A tryptophan, flanked in sequence by two arginines, sat on a strand of our target, a DUF2914 domain-containing protein from a candidate division KSB1 bacterium. Facing it was a nanobody of 121 residues. Every structure and every change in binding here came from prediction, and none was measured.

The target sequence was: MKQLSVLALLGLALLTHSPAAAQEADSIRINRLVICTAVVDREPSGEATEFDATTPMLYCFTELDGAEGEVTHAWFQGDSLRSEVKLNKGRTGRWRTWSSKTMATEATGAWKVEVRDAAGHVLKSVHFTFGKTE

The starting nanobody was: EVQLVESGGGLVQPGGSLRLSCAASGSTSGIKVQAWYRQAPGKGRELVAGITSDDRKFYADSVKGRFTISRDNAKNTLYLQMNSLRPEDTAVYYCAFITQSGDEDGNRNYWGQGTLVTVSS

Predicted starting complex, target first:
């Protein structure tokens, strides 16, 4: 009978709008996250994970789904934050949005872009290499 | 909204020169980079040259020393002077006006329709 009492408590937690149900109503998820050399007609072109140091500009493309809200693209060189771009997801459902970063020739090495929600939680990240590395 | 129209492409012999123009109409507020891209058959679009809003110029290594980007703000026109042209420069050249960010409803990159450059003897 104690196992039935535990199941009843779990059922009551679901009836009280559990954190999972609230998160689903407000959540944004990421269908695609890529680094590319261009965005043409709202789609990425020149997708890669390694880029030549002569590439002067890169894009972080995201296809979002779920609720409206703010996301941030945070561009890191190694552990150093170099740029933050706040983006609005303007409607419920599928939404494509992207940021760009001018890349200095000397900015070689490992990079990542973190996609963060409005609360600052990292939803997803993508890594790339800029320039020649040893 | 920005509309871009390229002109100046054509057929030219190796070693020759062409000057491309990109006439912009509409508001350029919020544009961070004005650039030229090119696309050869079977390849993705690649950056050729760009100018930032604060007048910094940058070039792909393959064109450095041969191509010069410039703009005339009074005419709202972006230019690409292409000297010492080679067969590998053959491509459709596109003008692009680039924002820091874009999405489905606004703040997107603007592209022209392209102008063909053919370098052949």
């Amino acid at each position: 009978m104690k196992q039935l009492s535990v199941l009843a408590l779990l059922g009551l937690a679901l009836l009280t709008h559990s954190p999972a149900a609230a998160q689903e109503a407000d959540s944004i998820r990421i269908n695609r996250l890529v680094i590319c050399t261009a965005v043409v007609d709202r789609e990425p072109s020149g997708e890669a994970t390694e880029f030549d140091a002569t590439t002067p500009m890169l894009y972080c493309f995201t296809e979002l789904d779920g609720a409206e809200g703010e996301v941030t693209h945070a561009w890191f060189q190694g552990d150093s934050l170099r740029s933050e771009v706040k983006l609005n997801k303007g409607r419920t459902g599928r939404w494509r949005t992207w940021s760009s970063k001018t890349m200095a020739t000397e900015a070689t090495g490992a990079w990542k872009v973190e996609v963060r929600d409005a609360a600052g939680h990292v939803l997803k990240s993508v890594h790339f290499t800029f320039g020649k590395t040893e | 909204e920005v509309q871009l129209v390229e002109s100046g492409g054509g057929l030219v012999q190796p070693g020759g020169s062409l000057r491309l123009s990109c006439a912009a109409s509409g508001s350029t507020s919020g544009i961070k980079v004005q650039a030229w891209y090119r696309q050869a058959p079977g390849k993705g679009r690649e950056l050729v040259a760009g100018i930032t809003s604060d007048d910094r110029k940058f070039y792909a290594d393959s064109v450095k020393g041969r191509f010069t980007i410039s703009r005339d703000n009074a005419k709202n026109t972006l230019y690409l002077q292409m000297n010492s042209l080679r067969p590998e420069d053959t491509a459709v050249y596109y003008c692009a006006f680039i924002t820091q960010s874009g999405d489905e409803d606004g703040n997107r990159n603007y592209w022209g329709q392209g102008t063909l450059v053919t370098v052949s003897s």

Numbering runs sequentially along each chain. Mutated residues always belong to the nanobody, and the residues they touch belong to the target. Each variant was built on the baseline, the best design up to that point.

We began in CDR3 with p.Asp103Asn and p.Asp105Ile. Both aspartates lay against that tryptophan, Trp95; Asp103 also touched Thr97, and Asp105 formed a salt bridge with Arg91. The way I saw it, this was a non-event for predicted binding, and the baseline stood. The packing survived without the salt bridge, suggesting that neither charge was essential here.

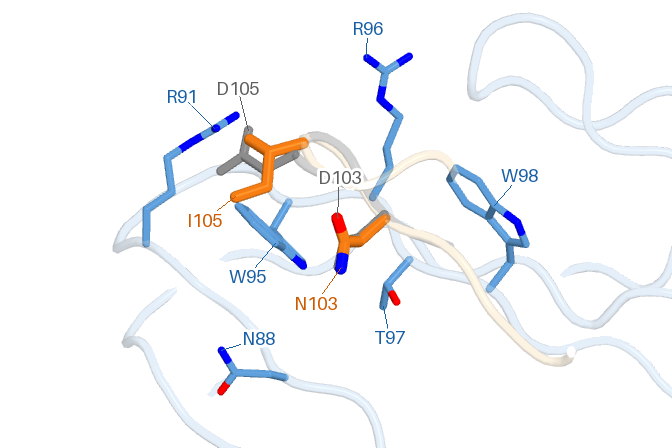
Mutations p.Asp103Asn and p.Asp105Ile near target Arg91, Trp95 and Thr97, with old side chains gray, new ones orange and target residues blue. Each close-up shows one of several predicted models, with close polar atoms joined by dashes; a bond that most other predictions lack is treated as absent in the text.

Next came p.Thr99Asn and p.Ser101Asn. Thr99 had a backbone hydrogen bond to Ser100, while Ser101 only grazed the target. The predicted affinity class was unaltered, so neither was kept. Asn101 reached Leu87, Ser99 and the Ser100 backbone, but Asn99 lost steady contact, perhaps an even trade.

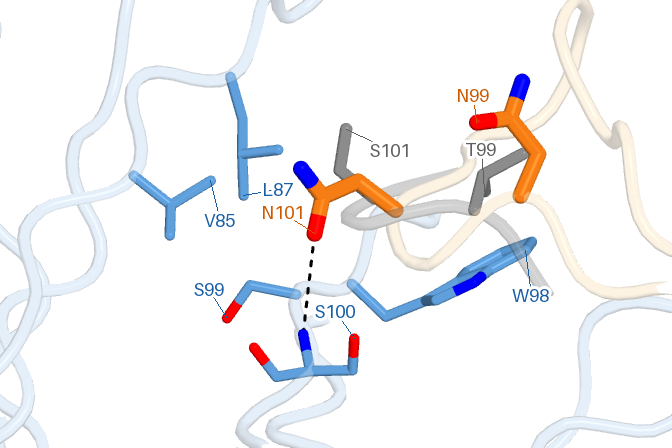
Mutations p.Thr99Asn and p.Ser101Asn beside target Leu87, Ser99 and Ser100.

Then we had p.Gln100Phe, p.Gly102Thr and p.Asp105Trp. Gln100 touched Val85 and paired backbones with Ser100, Gly102 did likewise with Trp98, and Asp105 bridged to Arg91. What happened to predicted binding was that it went down. No reliable pose emerged; the added bulk may have disturbed the backbone pairing.

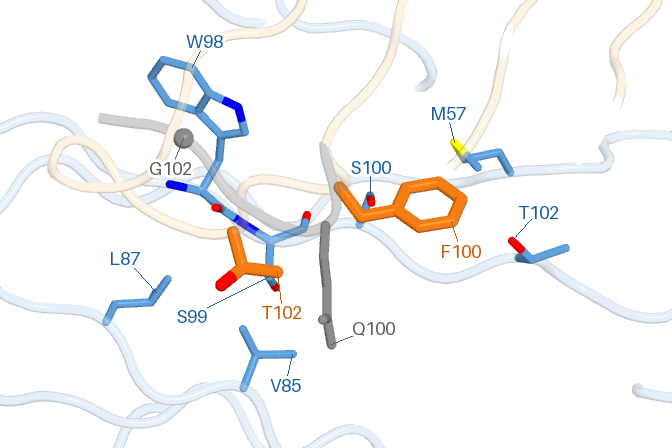
Mutations p.Gln100Phe and p.Gly102Thr, laid onto the earlier pose, near target Val85, Trp98 and Ser100.

With p.Ile98Tyr and p.Glu104Ile, we replaced an isoleucine resting on Met57 and Tyr59 and a glutamate holding Arg96 by backbone and salt bridge. The modelled interaction lost strength against the baseline. The nanobody could not be placed confidently, plausibly because isoleucine offered the surrounding arginines no countercharge.

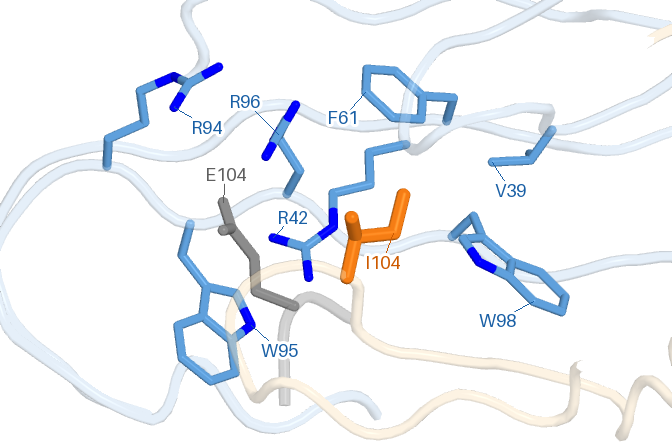
Mutation p.Glu104Ile among target Arg42, Trp95 and Arg96.

The following variant combined p.Phe58Ile, in CDR2, with p.Glu104Asp. Phe58 lay on Pro56, and Glu104 bridged to Arg96. I read this as a gain for predicted binding, and it became the baseline. Ile58 touched Thr102, while Asp104 reached both Arg91 and Arg96. The shorter acid may have fitted better between the arginines, though either mutation could have contributed.

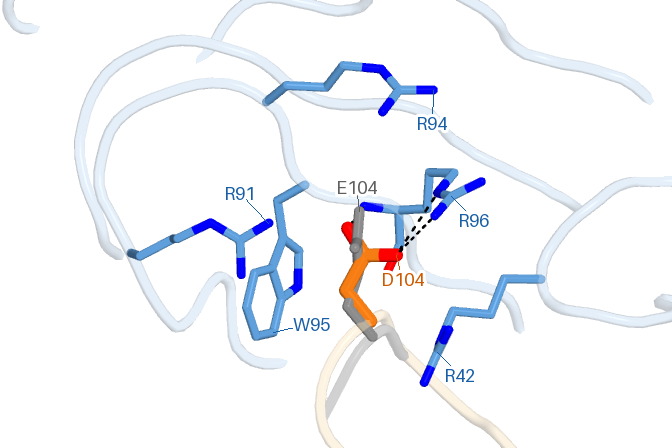
Mutation p.Glu104Asp with target Arg91, Trp95 and Arg96.

We then tried p.Tyr59Lys, p.Ser101Asp and p.Asp104Glu. Nanobody Tyr59 merely brushed Pro56, Ser101 was similarly peripheral, and Asp104 held the two arginines. The predicted affinity class was compromised. The pose became uncertain, which fitted a preference for aspartate at 104, although the two new charges could also have been responsible.

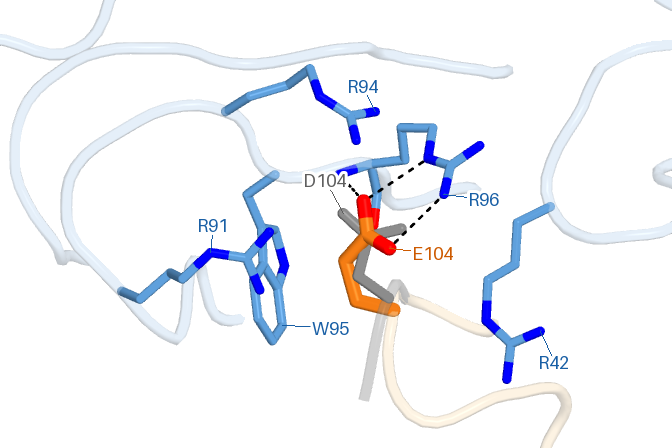
Mutation p.Asp104Glu with target Arg91, Trp95 and Arg96.

Next were p.Gln100Ala and p.Asn109Asp. Gln100 bonded to Ser100 through its backbone, and Asn109 hydrogen-bonded to Tyr59. Predicted binding went up, and both were carried forward. The same bonds persisted, so the contacts did not explain the gain; perhaps extra negative charge suited this arginine-rich surface.

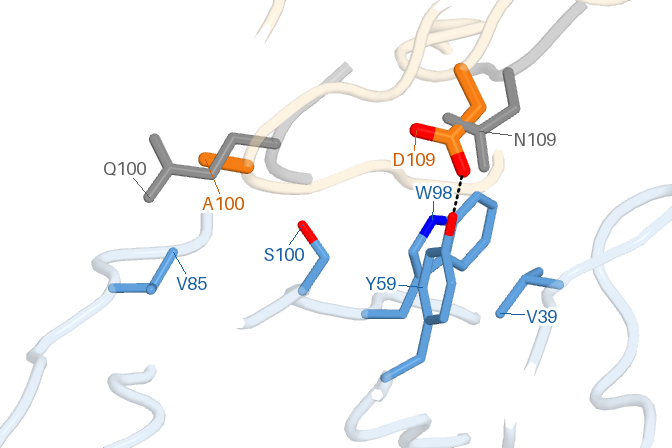
Mutations p.Gln100Ala and p.Asn109Asp near target Tyr59 and Ser100.

Then came p.Thr99Ile, p.Gly102Leu and p.Asp104Leu, at positions whose backbones bonded to Ser100, Trp98 and Arg96, respectively. The computed interaction lost a great deal of strength against the baseline. No convincing complex formed. Leucines probably crowded the close approach at 102 and left Arg96 without its acidic partner.

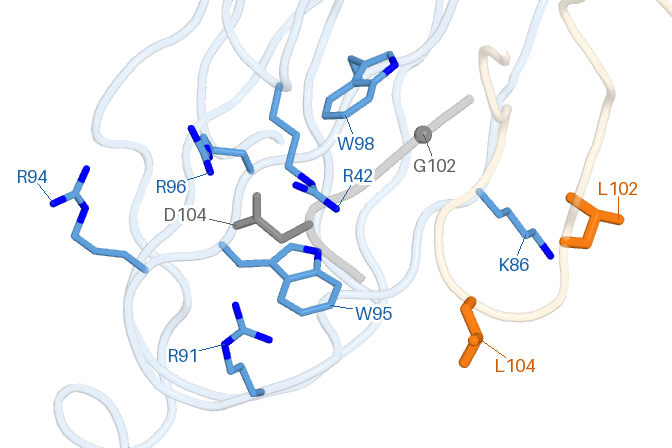
Mutations p.Gly102Leu and p.Asp104Leu, laid onto the earlier pose, near target Arg91, Arg96 and Trp98.

Another variant carried p.Ile58Phe, p.Ile98Thr and p.Gly102Tyr. In this baseline Ile58 rested on Pro56, Ile98 on Met57, and Gly102 ran alongside Thr97 and Trp98. To my eye, it was a large loss for predicted binding. With no trustworthy pose, I could only suspect that a ring did not fit where glycine had been.

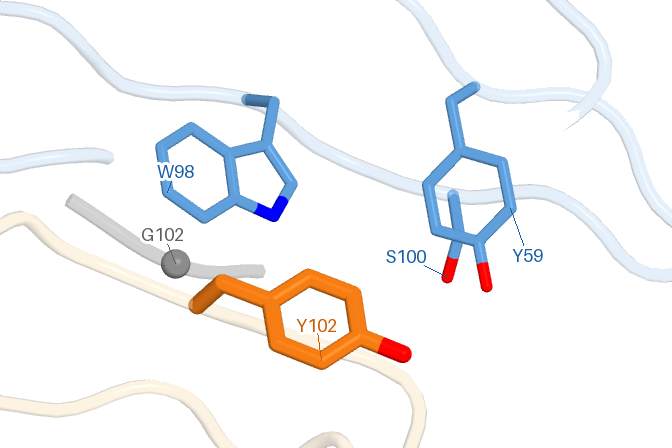
Mutation p.Gly102Tyr near target Tyr59, Trp98 and Ser100.

We moved on to p.Ile98Phe and p.Asp103Ser, changing residues that touched Met57, and Trp95 and Thr97, respectively. The predicted affinity class was severely compromised. The model settled on no clear pose, leaving no contacts to explain why this pair fared badly in this background.

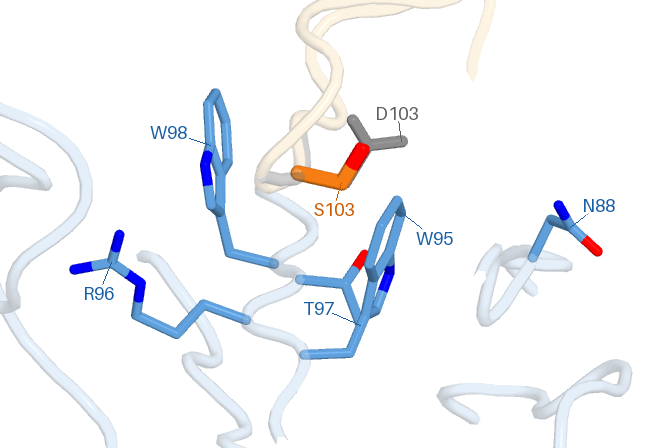
Mutation p.Asp103Ser beside target Trp95 and Thr97.

Next we took p.Ser101Ala, p.Asp103Glu and p.Asp104Ser. Ser101 skimmed the surface, Asp103 lay on Trp95 and Thr97, and Asp104 bridged to Arg96. What predicted binding did was go down. Ala101 remained peripheral and Glu103 lost Thr97. Ser104 kept the backbone bonds but not the salt bridge, suggesting that the charge itself mattered.

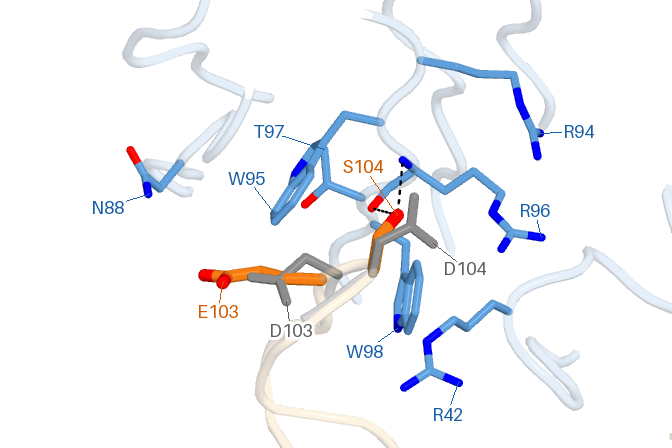
Mutations p.Asp103Glu and p.Asp104Ser near target Trp95, Arg96 and Thr97.

Then there were p.Arg56Asp, p.Asp104Ala and p.Asp109Leu. Arg56 hardly reached Thr102, while the aspartates engaged Arg96 and Tyr59. This variant's modelled interaction was much weaker than the baseline's. It had no dependable pose, plausibly because nonpolar side chains could supply neither the salt bridge nor the hydrogen bond.

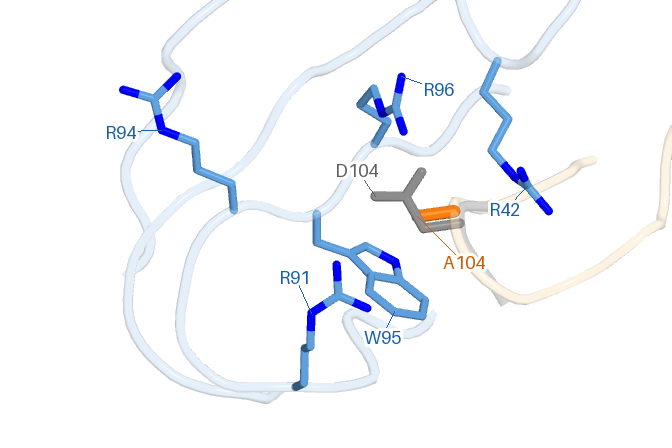
Mutation p.Asp104Ala among target Arg42, Arg91 and Arg96.

The next set was p.Asp55Gly, p.Ile98Phe and p.Thr99Pro. Asp55 had no steady contact, Ile98 touched Met57, and Thr99 made its backbone bond to Ser100. As I saw it, this was a large gain for predicted binding, giving a new baseline. The pose shifted: Phe98 lay on Val40, Pro99 grazed Tyr59, and Gly55 stayed clear. Framework contacts gave way to nanobody Lys32 on Met57, and Thr52 and Arg56 on Pro56. Phe98 had earlier been part of a loss, so its value probably depended on its company, perhaps a loop stiffened by proline.

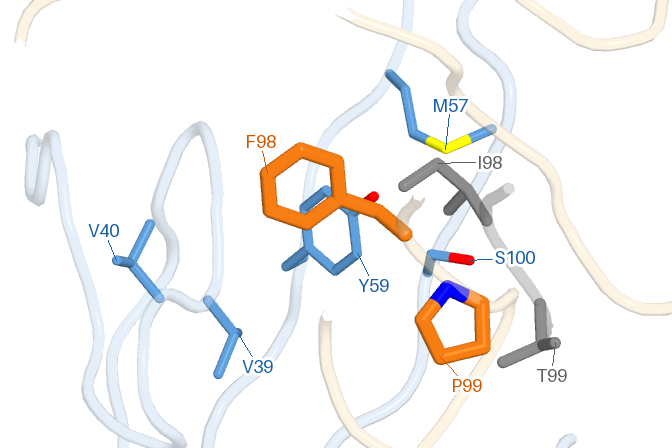
Mutations p.Ile98Phe and p.Thr99Pro near target Val40, Met57 and Tyr59.

From there we tried p.Gly102Ile, p.Asp103Ile and p.Asp104Glu, in the stretch running along Trp95 to Trp98 and bridging to Arg91 and Arg96. The computed affinity class was badly compromised. No credible pose remained; branched side chains may have distorted the segment even though 104 stayed acidic.

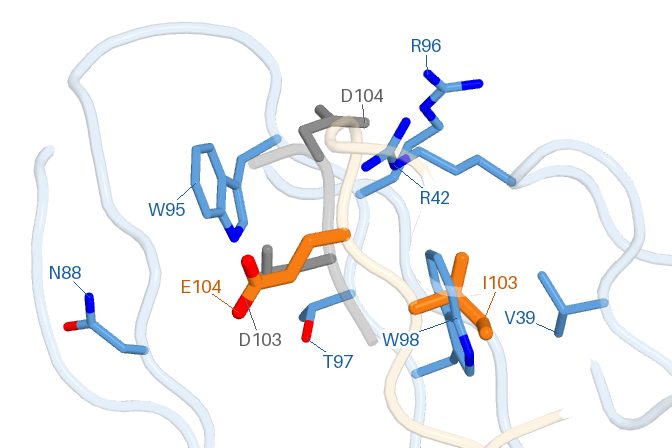
Mutations p.Asp103Ile and p.Asp104Glu, laid onto the earlier pose, near target Arg42, Trp95 and Arg96.

Then came p.Gly30Ser and p.Lys32Val in CDR1, with p.Asp103Ser. Gly30 made no lasting contact, Lys32 touched Met57, and Asp103 met Arg42, Trp95 and Thr97. Predicted binding went up, and all three joined the baseline. The contacts were unchanged, though valine may have suited the nonpolar methionine better than lysine. Ser103, once part of a loss, was evidently acceptable here.

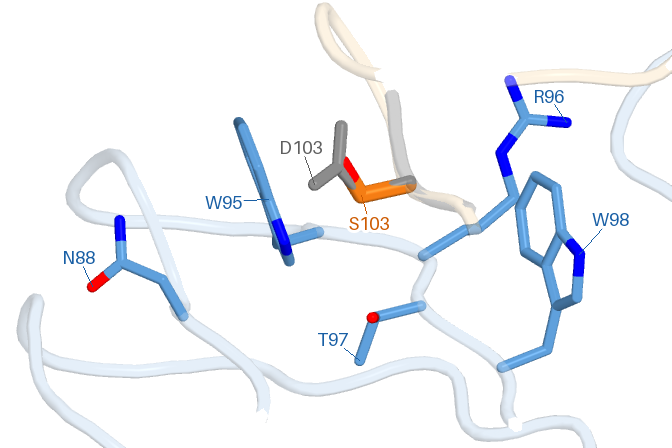
Mutation p.Asp103Ser with target Trp95 and Thr97.

We followed with p.Arg56Lys, p.Ser103Tyr and p.Gly106Pro. Arg56 hydrogen-bonded to the backbones of Pro56 and Met103, while Ser103 and Gly106 made backbone bonds to Arg42. The predicted interaction lost much of the baseline's strength. The placement became doubtful: lysine may not have reproduced arginine's bonds, and tyrosine or proline could have deformed the loop.

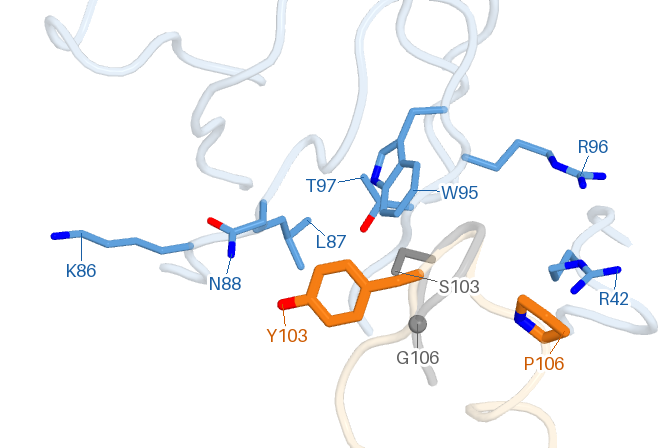
Mutations p.Ser103Tyr and p.Gly106Pro near target Arg42, Trp95 and Thr97.

Next were p.Ala100Lys and p.Asp105Ala. Ala100 paired with Ser100, and Asp105 touched Trp95 and bridged to Arg91. My reading was a large loss for predicted binding. Lys100 added contact with Val85, but the salt bridge vanished, as did packing on Met57, Pro56 and Val40 by nanobody residues 32, 52 and 98. Since losing that bridge had been tolerated earlier, I suspected the lysine, or a greater need for the bridge in this pose.

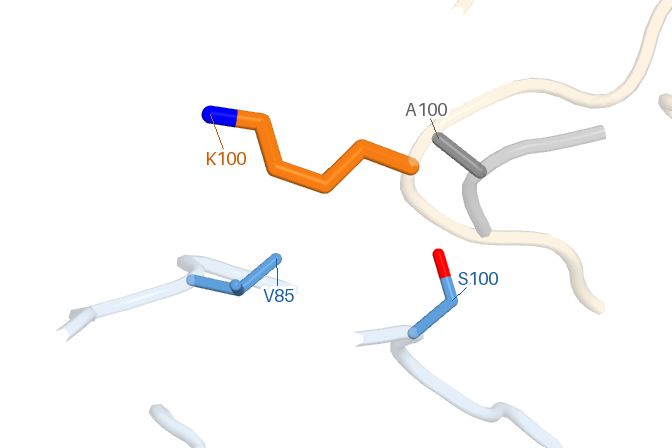
Mutation p.Ala100Lys beside target Val85 and Ser100.

We also tried p.Val32Ile and p.Gly102Thr. Val32 rested on Met57, and Gly102 bonded to Thr97 and Trp98. The predicted affinity class was heavily compromised. No firm pose was found. The change at 32 was conservative, so the likelier cause was again a side chain at 102.

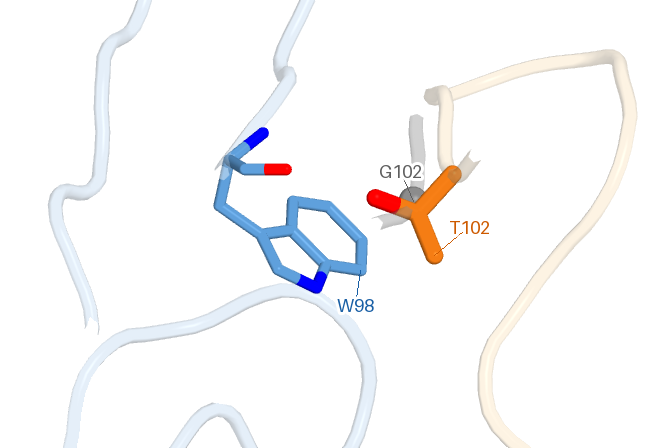
Mutation p.Gly102Thr next to target Trp98.

The best design overall was therefore the baseline completed by p.Gly30Ser, p.Lys32Val and p.Asp103Ser. It also carried p.Asp55Gly, p.Phe58Ile, p.Ile98Phe, p.Thr99Pro, p.Gln100Ala, p.Glu104Asp and p.Asn109Asp. It was predicted to bind far better than the start, with a confidently modelled interface.

Its sequence was: EVQLVESGGGLVQPGGSLRLSCAASGSTSSIVVQAWYRQAPGKGRELVAGITSDGRKIYADSVKGRFTISRDNAKNTLYLQMNSLRPEDTAVYYCAFFPASGSDDGNRDYWGQGTLVTVSS

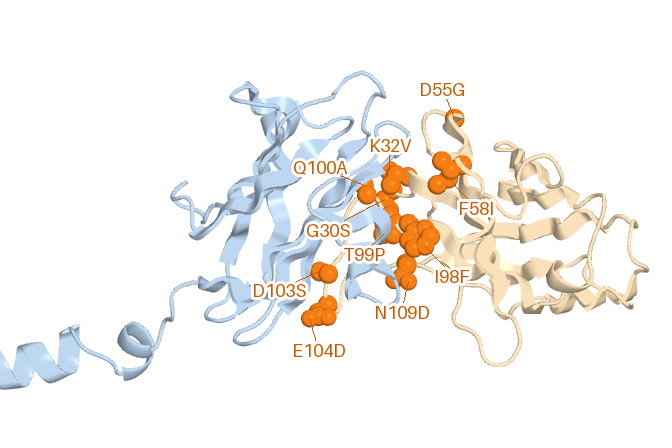
The final complex, with the target pale blue, the nanobody pale orange and side chains differing from the start as orange spheres.

So what did this target want? The predictions favored a CDR3 whose backbone, at nanobody positions 100, 102 and 104, paired with target Ser100, Trp98 and Arg96. They favored alanine at 100, glycine at 102, a compact polar residue at 103, and aspartates at 104 and 105 facing target Trp95 and its nearby arginines. Around that core, they favored nonpolar packing: Val32 and Val33 on target Met57, Ile58 on target Pro56, and Phe98, accompanied by Pro99, on target Val40. Nanobody Arg56 supplied hydrogen bonds to the target backbone, and Asp109 ended up beside target Val40 and Asp41.

The things to avoid were any side chain at 102, loss of the acid at 104, and large residues introduced at 100 or 103. Every variant with such a change was predicted to bind worse, although mutations always came in groups, so each of these preferences remained an inference.